Scientist: The target is a YjbQ family protein from Methanosarcina sp., possibly a single domain of it. The site spans helices, strands and loops, mixing acidic side chains with hydrophobic ones.

Target sequence: MPVETREISVTAKEDCGIVNITEMVSEEVENSKIRSGTVTVFCIGSTGAITTMEFELNLSKDVEETLNELIPLNKDYHHHKTWGDFNGGSHLRSLIVGPSLTVPFVEKKLTLGTWQQIVYINFDRIKKVRKIVLQIIGEF

Starting minibinder: NEKEEKDNARLLLSLEKTVKKYVERLKSGGGEGYEATLESIEWIVEEHSELVEENKDNELVRKRGERFLAFLKKNKEYVSEESIEELKKLLQ

A model of the two together, with the target as the first chain:
């Protein structure tokens, strides 16, 4: 089965920067030789996440507020004793949301809902350029 | 580098398409959530302007910004004058 691997770069604000990457993913699928299959979107690094959401202001506020309540970044986590970088909450957020998702596509069209956008979220304590792998698998 | 410049311009496309979807929803009557949809349009336009400002030496970003500005001017009933003027100033 054919496989094409692509890479994109995304910069996002620290702590809870949400970036809509839907069209970047869509364009890489459209530029591939594969007509129908799946694309895996994978964030390289354990302080970022990939998911879908409605890209809507009130939901973005709810995301940040909910994460601040459940996994506050300013808490002194055990992980900080390992490297001293004070990003324990960033790692916990990443591993709970997840670093990847797989989206089916048919005839080069992602099977997303109308109000469903692919987002990258930066949980790191610094603004960061993140590499995201797109692996496209399917049929010509 | 050229790949990063291209990727930054592509981020604008995601924002632009999302605004266009919201504008189409409002033109279709909007229904519940009309005001919240307007707020989301403003938020996304602000995010777009921030990317343009951060990438003002990037010709691809500037070209996309000019096309988006033309779209906003044709759809003034859904976007504040302040947001349109801000993007216009950034592209000058």

Colleague: The complex structures are predictions, and every effect on binding is computed from them rather than measured. Each candidate is compared with the parent, the best design so far.

Scientist: What does S40G do? Ser40, in the binder's second helix, lies against target Glu56, hydrogen bonding to it and to the Leu57 backbone.

Colleague: The candidate ranks far worse, and its placement on the target becomes uncertain. Glycine probably costs both the hydroxyl's bonding and some helix stability.

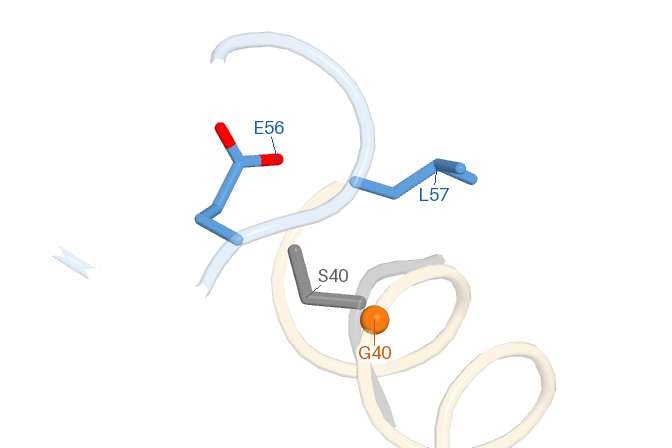
Close-up of S40G by target Glu56 and Leu57, with the old side chain gray, the new one orange and target residues blue. Throughout, dashed lines are the polar contacts of just the one model drawn; some don't hold up in repeat predictions, and the text doesn't count them.

Scientist: And S40T, at the same serine?

Colleague: Predicted binding is improved, so this becomes the parent. Thr40 keeps the serine's contacts, and its extra methyl may fill the space more snugly.

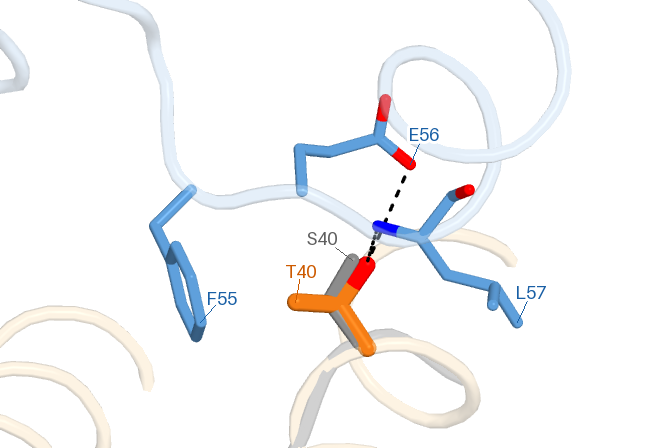
S40T beside target Phe55, Glu56 and Leu57.

Scientist: What about E39P with E50P, both in the second helix? Glu39 grazes target Leu57, and Glu50 forms a salt bridge with target Lys13.

Colleague: The pair is expected to hurt. Pro39 still grazes Leu57, but Lys13 loses its bridges to binder positions 47 and 50. Prolines may also distort the helix.

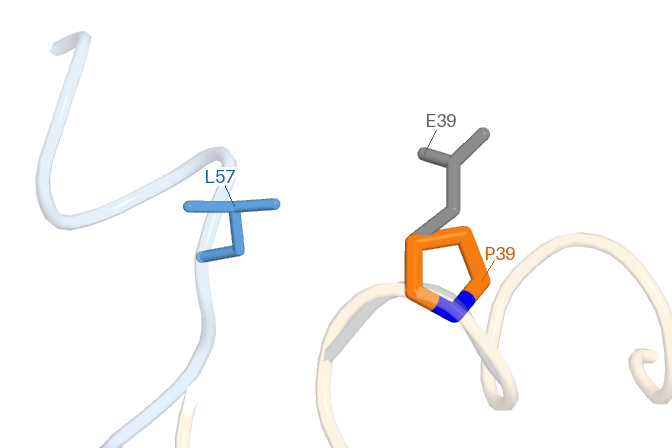
E39P near target Leu57.

Scientist: L11E and T18V change the first helix. Leu11 touches target Met24, while Thr18 hydrogen bonds to target Asn20 and touches Phe55.

Colleague: This candidate ranks better, and both swaps carry forward. Glu11 touches target Val19 as well as Met24, and Val18 rests against Gln117, although binder Glu47 loses its bridge to Lys13. The new packing may outweigh the lost polar contacts, but neither swap can be credited alone.

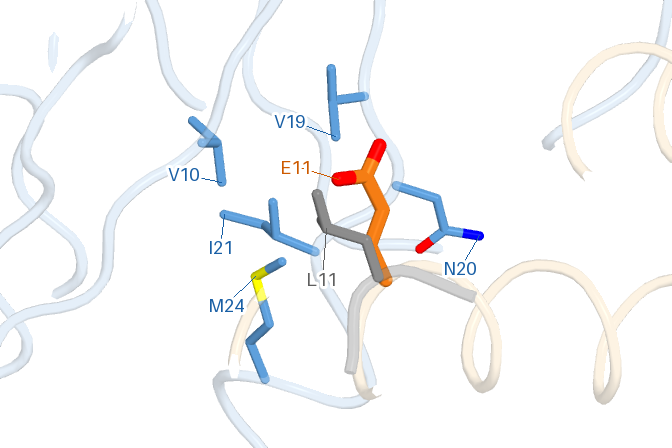
L11E among target Val10, Val19, Asn20, Ile21 and Met24.

Scientist: How does R10L fare? Binder Arg10 lies along target Met24 and Glu27, forming salt bridges with Glu27 and Glu28.

Colleague: It improves predicted binding and joins the parent. Leu10 gives up the bridges but covers target Glu23, Met24 and Glu27. Methionine and the carbon stems of glutamates offer nonpolar surface, and burying it may be worth more than exposed charge pairs.

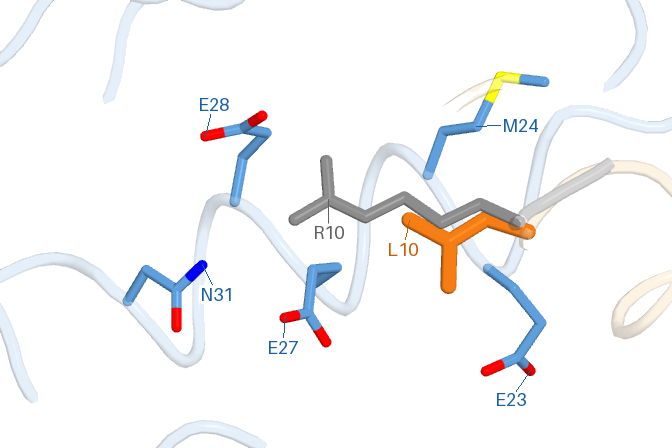
R10L facing target Glu23, Met24, Glu27, Glu28 and Asn31.

Scientist: And Y78F? Tyr78 sits in a binder loop without steady target contact.

Colleague: Predicted binding is unchanged, and the parent stays. Phe78 makes no steady contact either, so the hydroxyl seems dispensable.

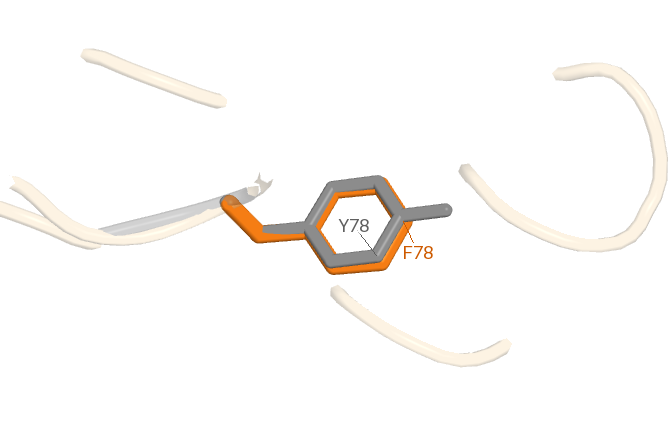
Y78F, with no target residue near enough to draw.

Scientist: Take L15I with R25F. In the first helix, Leu15 meets target Phe55 and Arg25 leans on target Trp115.

Colleague: They rank about level with the parent and are not kept. Ile15 holds Phe55 and adds Asn20, while Phe25 stays against Trp115. Similar packing probably explains the tie.

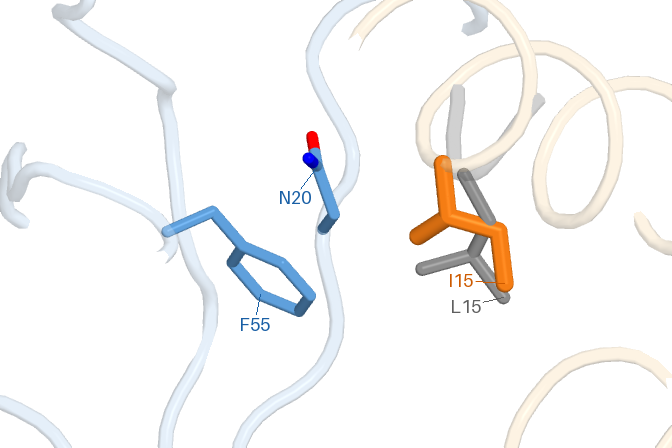
L15I beside target Asn20 and Phe55.

Scientist: What of E11R with E39S? Binder Glu11 touches target Val19 and Met24, and Glu39 skims target Leu57.

Colleague: Again predicted binding is essentially unchanged. Arg11 keeps that packing and hydrogen bonds to the target's Thr11 backbone, while Ser39 remains marginal. Binder Leu10 loses touch with Glu23, perhaps offsetting any gain.

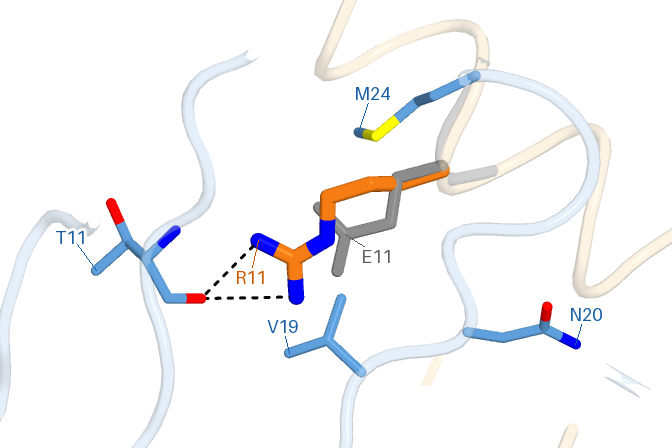
E11R near target Thr11, Val19, Asn20 and Met24.

Scientist: Suppose the same Glu11 takes E11K, and E50R replaces the binder glutamate paired with target Lys13.

Colleague: That candidate ranks worse. Lys11 makes the same contacts arginine does, but Arg50 has no steady partner. Trading a salt bridge for a like charge is a plausible cause, though lysine may contribute.

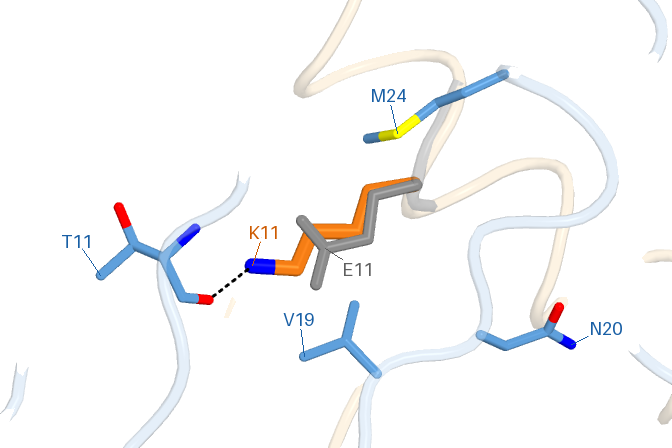
E11K near target Thr11, Val19, Asn20 and Met24.

Scientist: What happens with N8R and L10F, in the first helix? Asn8 has no steady target contact, and Leu10 covers target Glu23, Met24 and Glu27.

Colleague: Together they are expected to help, giving a new parent. Phe10 covers the same residues, and Arg8 hydrogen bonds to the target's Ser9 backbone. Binder Glu4 also bonds to Ser9, and binder Asp7 regains contact with Met24. This end of the helix seems better seated, through either swap or both.

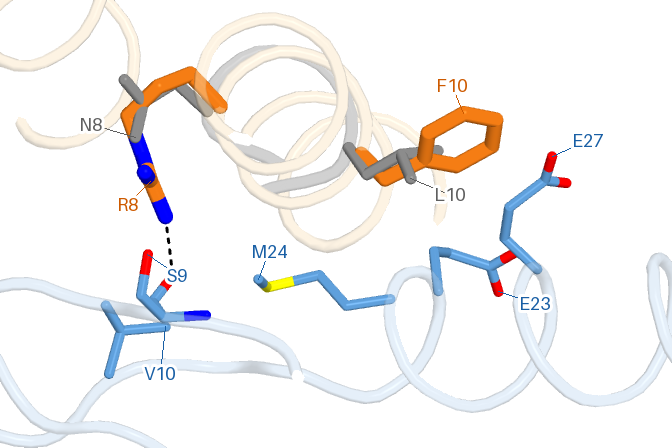
L10F and N8R alongside target Ser9, Val10, Glu23, Met24 and Glu27.

Scientist: And S14R? Ser14, midway along the first helix, nestles against target Asn20 and Glu23 and hydrogen bonds to their backbones.

Colleague: Predicted binding is sharply reduced, and the binder can no longer be placed reliably. Arginine is probably too large for a spot so close to the target's main chain.

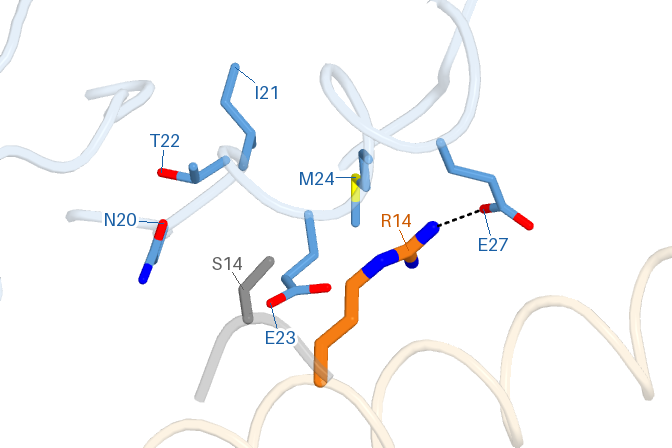
S14R by target Asn20, Ile21, Thr22, Glu23, Met24 and Glu27.

Scientist: What about A36R, where the second helix's alanine only brushes target Asn58?

Colleague: The ranking hardly moves, so the parent stands. Arg36 also just brushes Asn58, suggesting that its length goes unused.

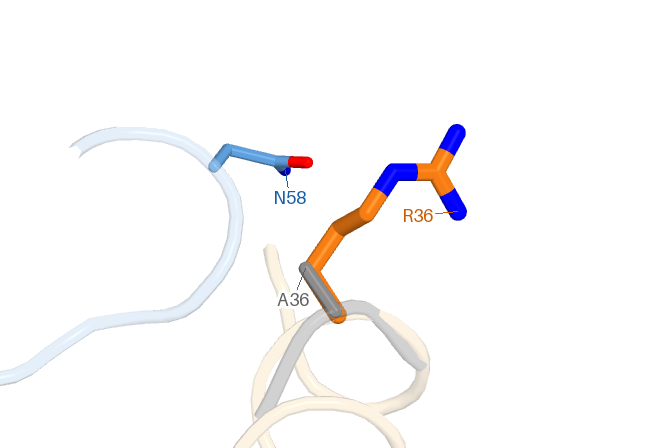
A36R near target Asn58.

Scientist: How about E11K with L15M? Binder Glu11 rests on target Val19 and Met24, and Leu15 on target Phe55.

Colleague: Predicted binding is reduced. Lys11 reaches target Val10, Val19 and the Thr11 backbone but leaves Met24, and Met15 abandons Phe55, merely grazing Asn20. Binder Glu4 and Arg8 also lose their bonds to Ser9. Poorer packing may be responsible, but both candidates containing Lys11 rank worse, so methionine cannot be singled out.

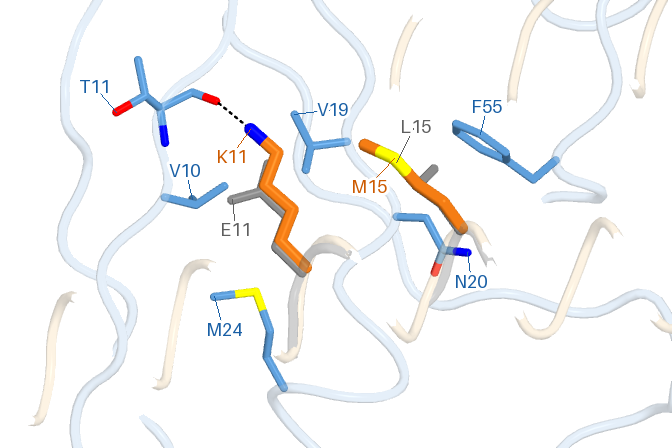
E11K and L15M among target Val10, Thr11, Val19, Asn20, Met24 and Phe55.

Scientist: And E47T? In this parent, binder Glu47 makes only glancing contact with target Lys13.

Colleague: It leaves predicted binding about where it is. Thr47 has no steady contact, but with the salt bridge already gone there is probably little to lose.

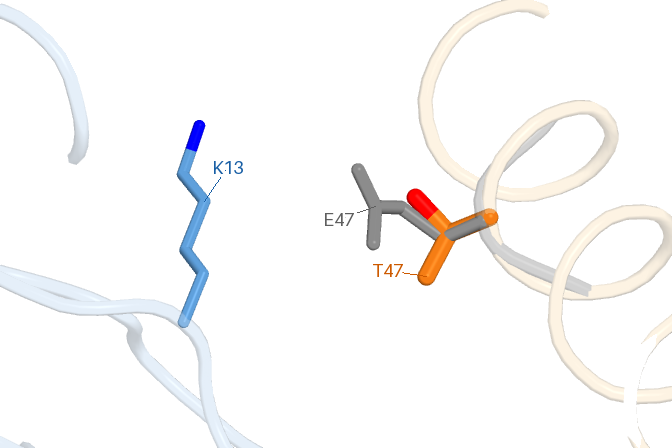
E47T near target Lys13.

Scientist: What does R25M do to binder Arg25, which leans on target Trp115?

Colleague: It ranks about the same and is not adopted. Met25 lies against the ring too, so this contact appears to need carbon surface more than charge.

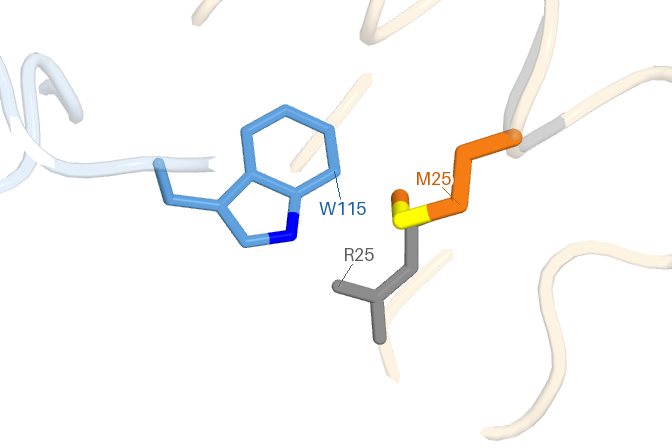
R25M beside target Trp115.

Scientist: Consider S14N with K17I. Binder Ser14 bonds to the backbones of target Asn20 and Glu23, and Lys17 lies against Glu23 in a salt bridge.

Colleague: The pair ranks far worse. Asn14 keeps the backbone bonds and also touches target Ile21, while Ile17 touches Glu23 without the bridge. Binder Glu4, Lys6 and Asp7 lose contacts with Ser9, Glu27 and Met24, respectively. Extra bulk at position 14 may shift the helix, though the lost charge could matter too.

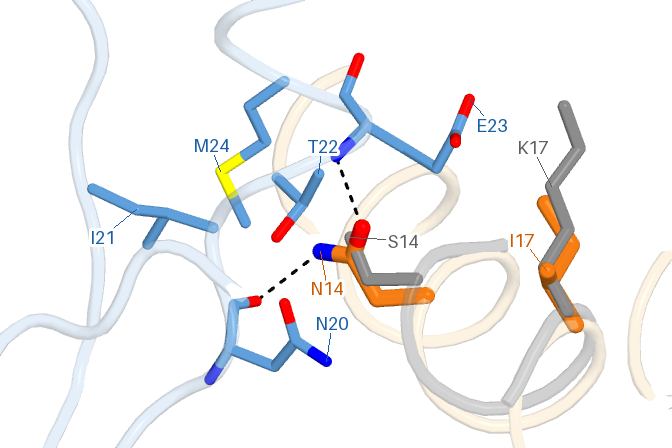
S14N and K17I by target Asn20, Ile21, Thr22, Glu23 and Met24.

Scientist: And E39K, reversing the charge on the binder glutamate that skims target Leu57?

Colleague: Predicted binding holds steady, as does the parent. Lys39 is just as peripheral, which probably makes its charge unimportant.

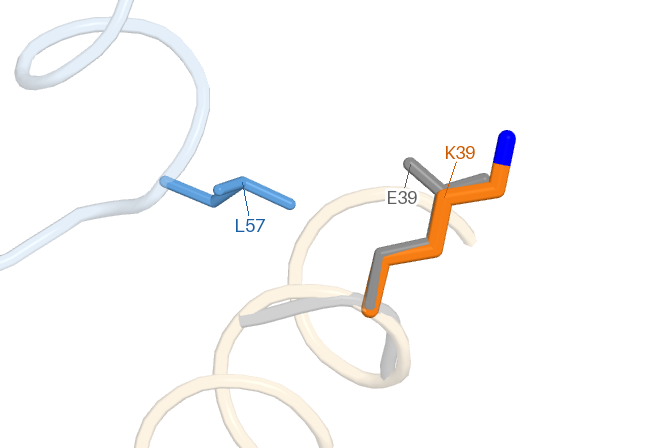
E39K near target Leu57.

Scientist: What about D7Y with T40D? Binder Asp7 touches target Ile8 and Met24, bonds to the Ser9 backbone and sits near the like-charged Glu28. Binder Thr40 bonds to target Glu56 and the Leu57 backbone.

Colleague: These swaps are expected to hurt badly. Tyr7 keeps the packing but hydrogen bonds to Glu28 and the target's Glu7 backbone instead, and binder Lys3 loses both those partners. Asp40 keeps the Leu57 bond but puts a negative charge beside Glu56. Repulsion there and the displacement of Lys3 are both plausible causes.

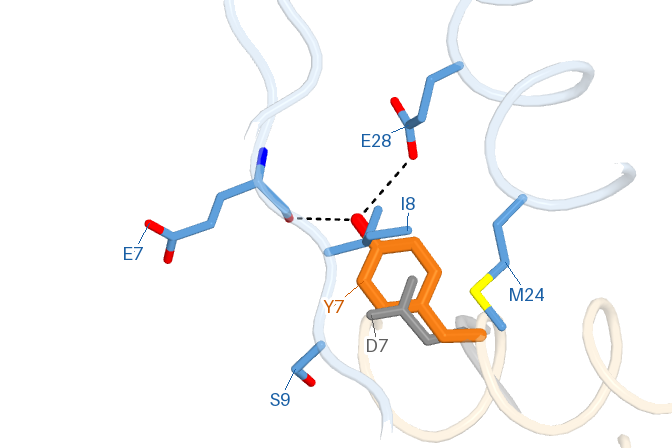
D7Y among target Glu7, Ile8, Ser9, Met24 and Glu28.

Scientist: Which design comes out best overall?

Colleague: The one carrying N8R, R10F, L11E, T18V and S40T relative to the start. It ranks far better than the starting binder, and its interface is predicted with confidence.

Final sequence: NEKEEKDRAFELLSLEKVVKKYVERLKSGGGEGYEATLETIEWIVEEHSELVEENKDNELVRKRGERFLAFLKKNKEYVSEESIEELKKLLQ

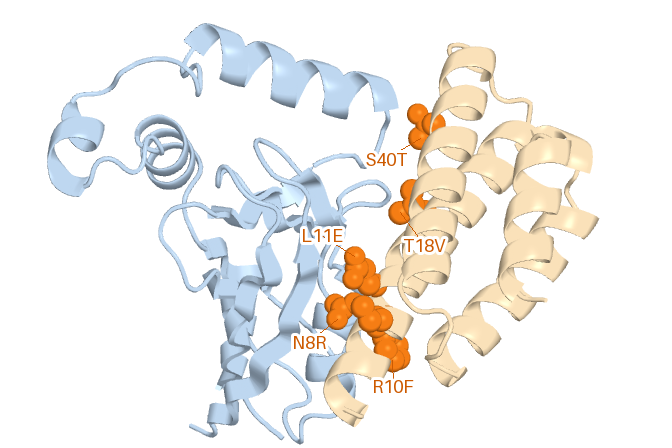
The final complex, with the target pale blue, the binder pale orange and side chains changed from the start as orange spheres.

Scientist: So what does this target want from a binder?

Colleague: The predictions favor small hydroxyl side chains at two binder positions: Ser14 against the backbones of target Asn20 and Glu23, and threonine at 40 against Glu56 and Leu57. They favor a hydrophobic residue at 10, over target Glu23, Met24 and Glu27. The best design also sets Glu11 against target Val19 and Met24, Val18 against Gln117, and Arg8 by Ser9, though these arrive in paired swaps.

Binder Leu15, Trp43 and Ile44 surround target Phe55, while Lys21, Tyr22 and Arg25 meet Trp115. Of these, only positions 15 and 25 are varied, and both can take another nonpolar side chain. Binder positions 36, 39, 47 and 78 seem to offer little gain.

The clearest things to avoid, by these predictions, are glycine at 40 and arginine at 14. Paired swaps also caution against aspartate at 40, tyrosine at 7, lysine at 11, asparagine at 14, methionine at 15, prolines in the second helix, and breaking the salt bridges from binder Lys17 to target Glu23 and binder Glu50 to target Lys13.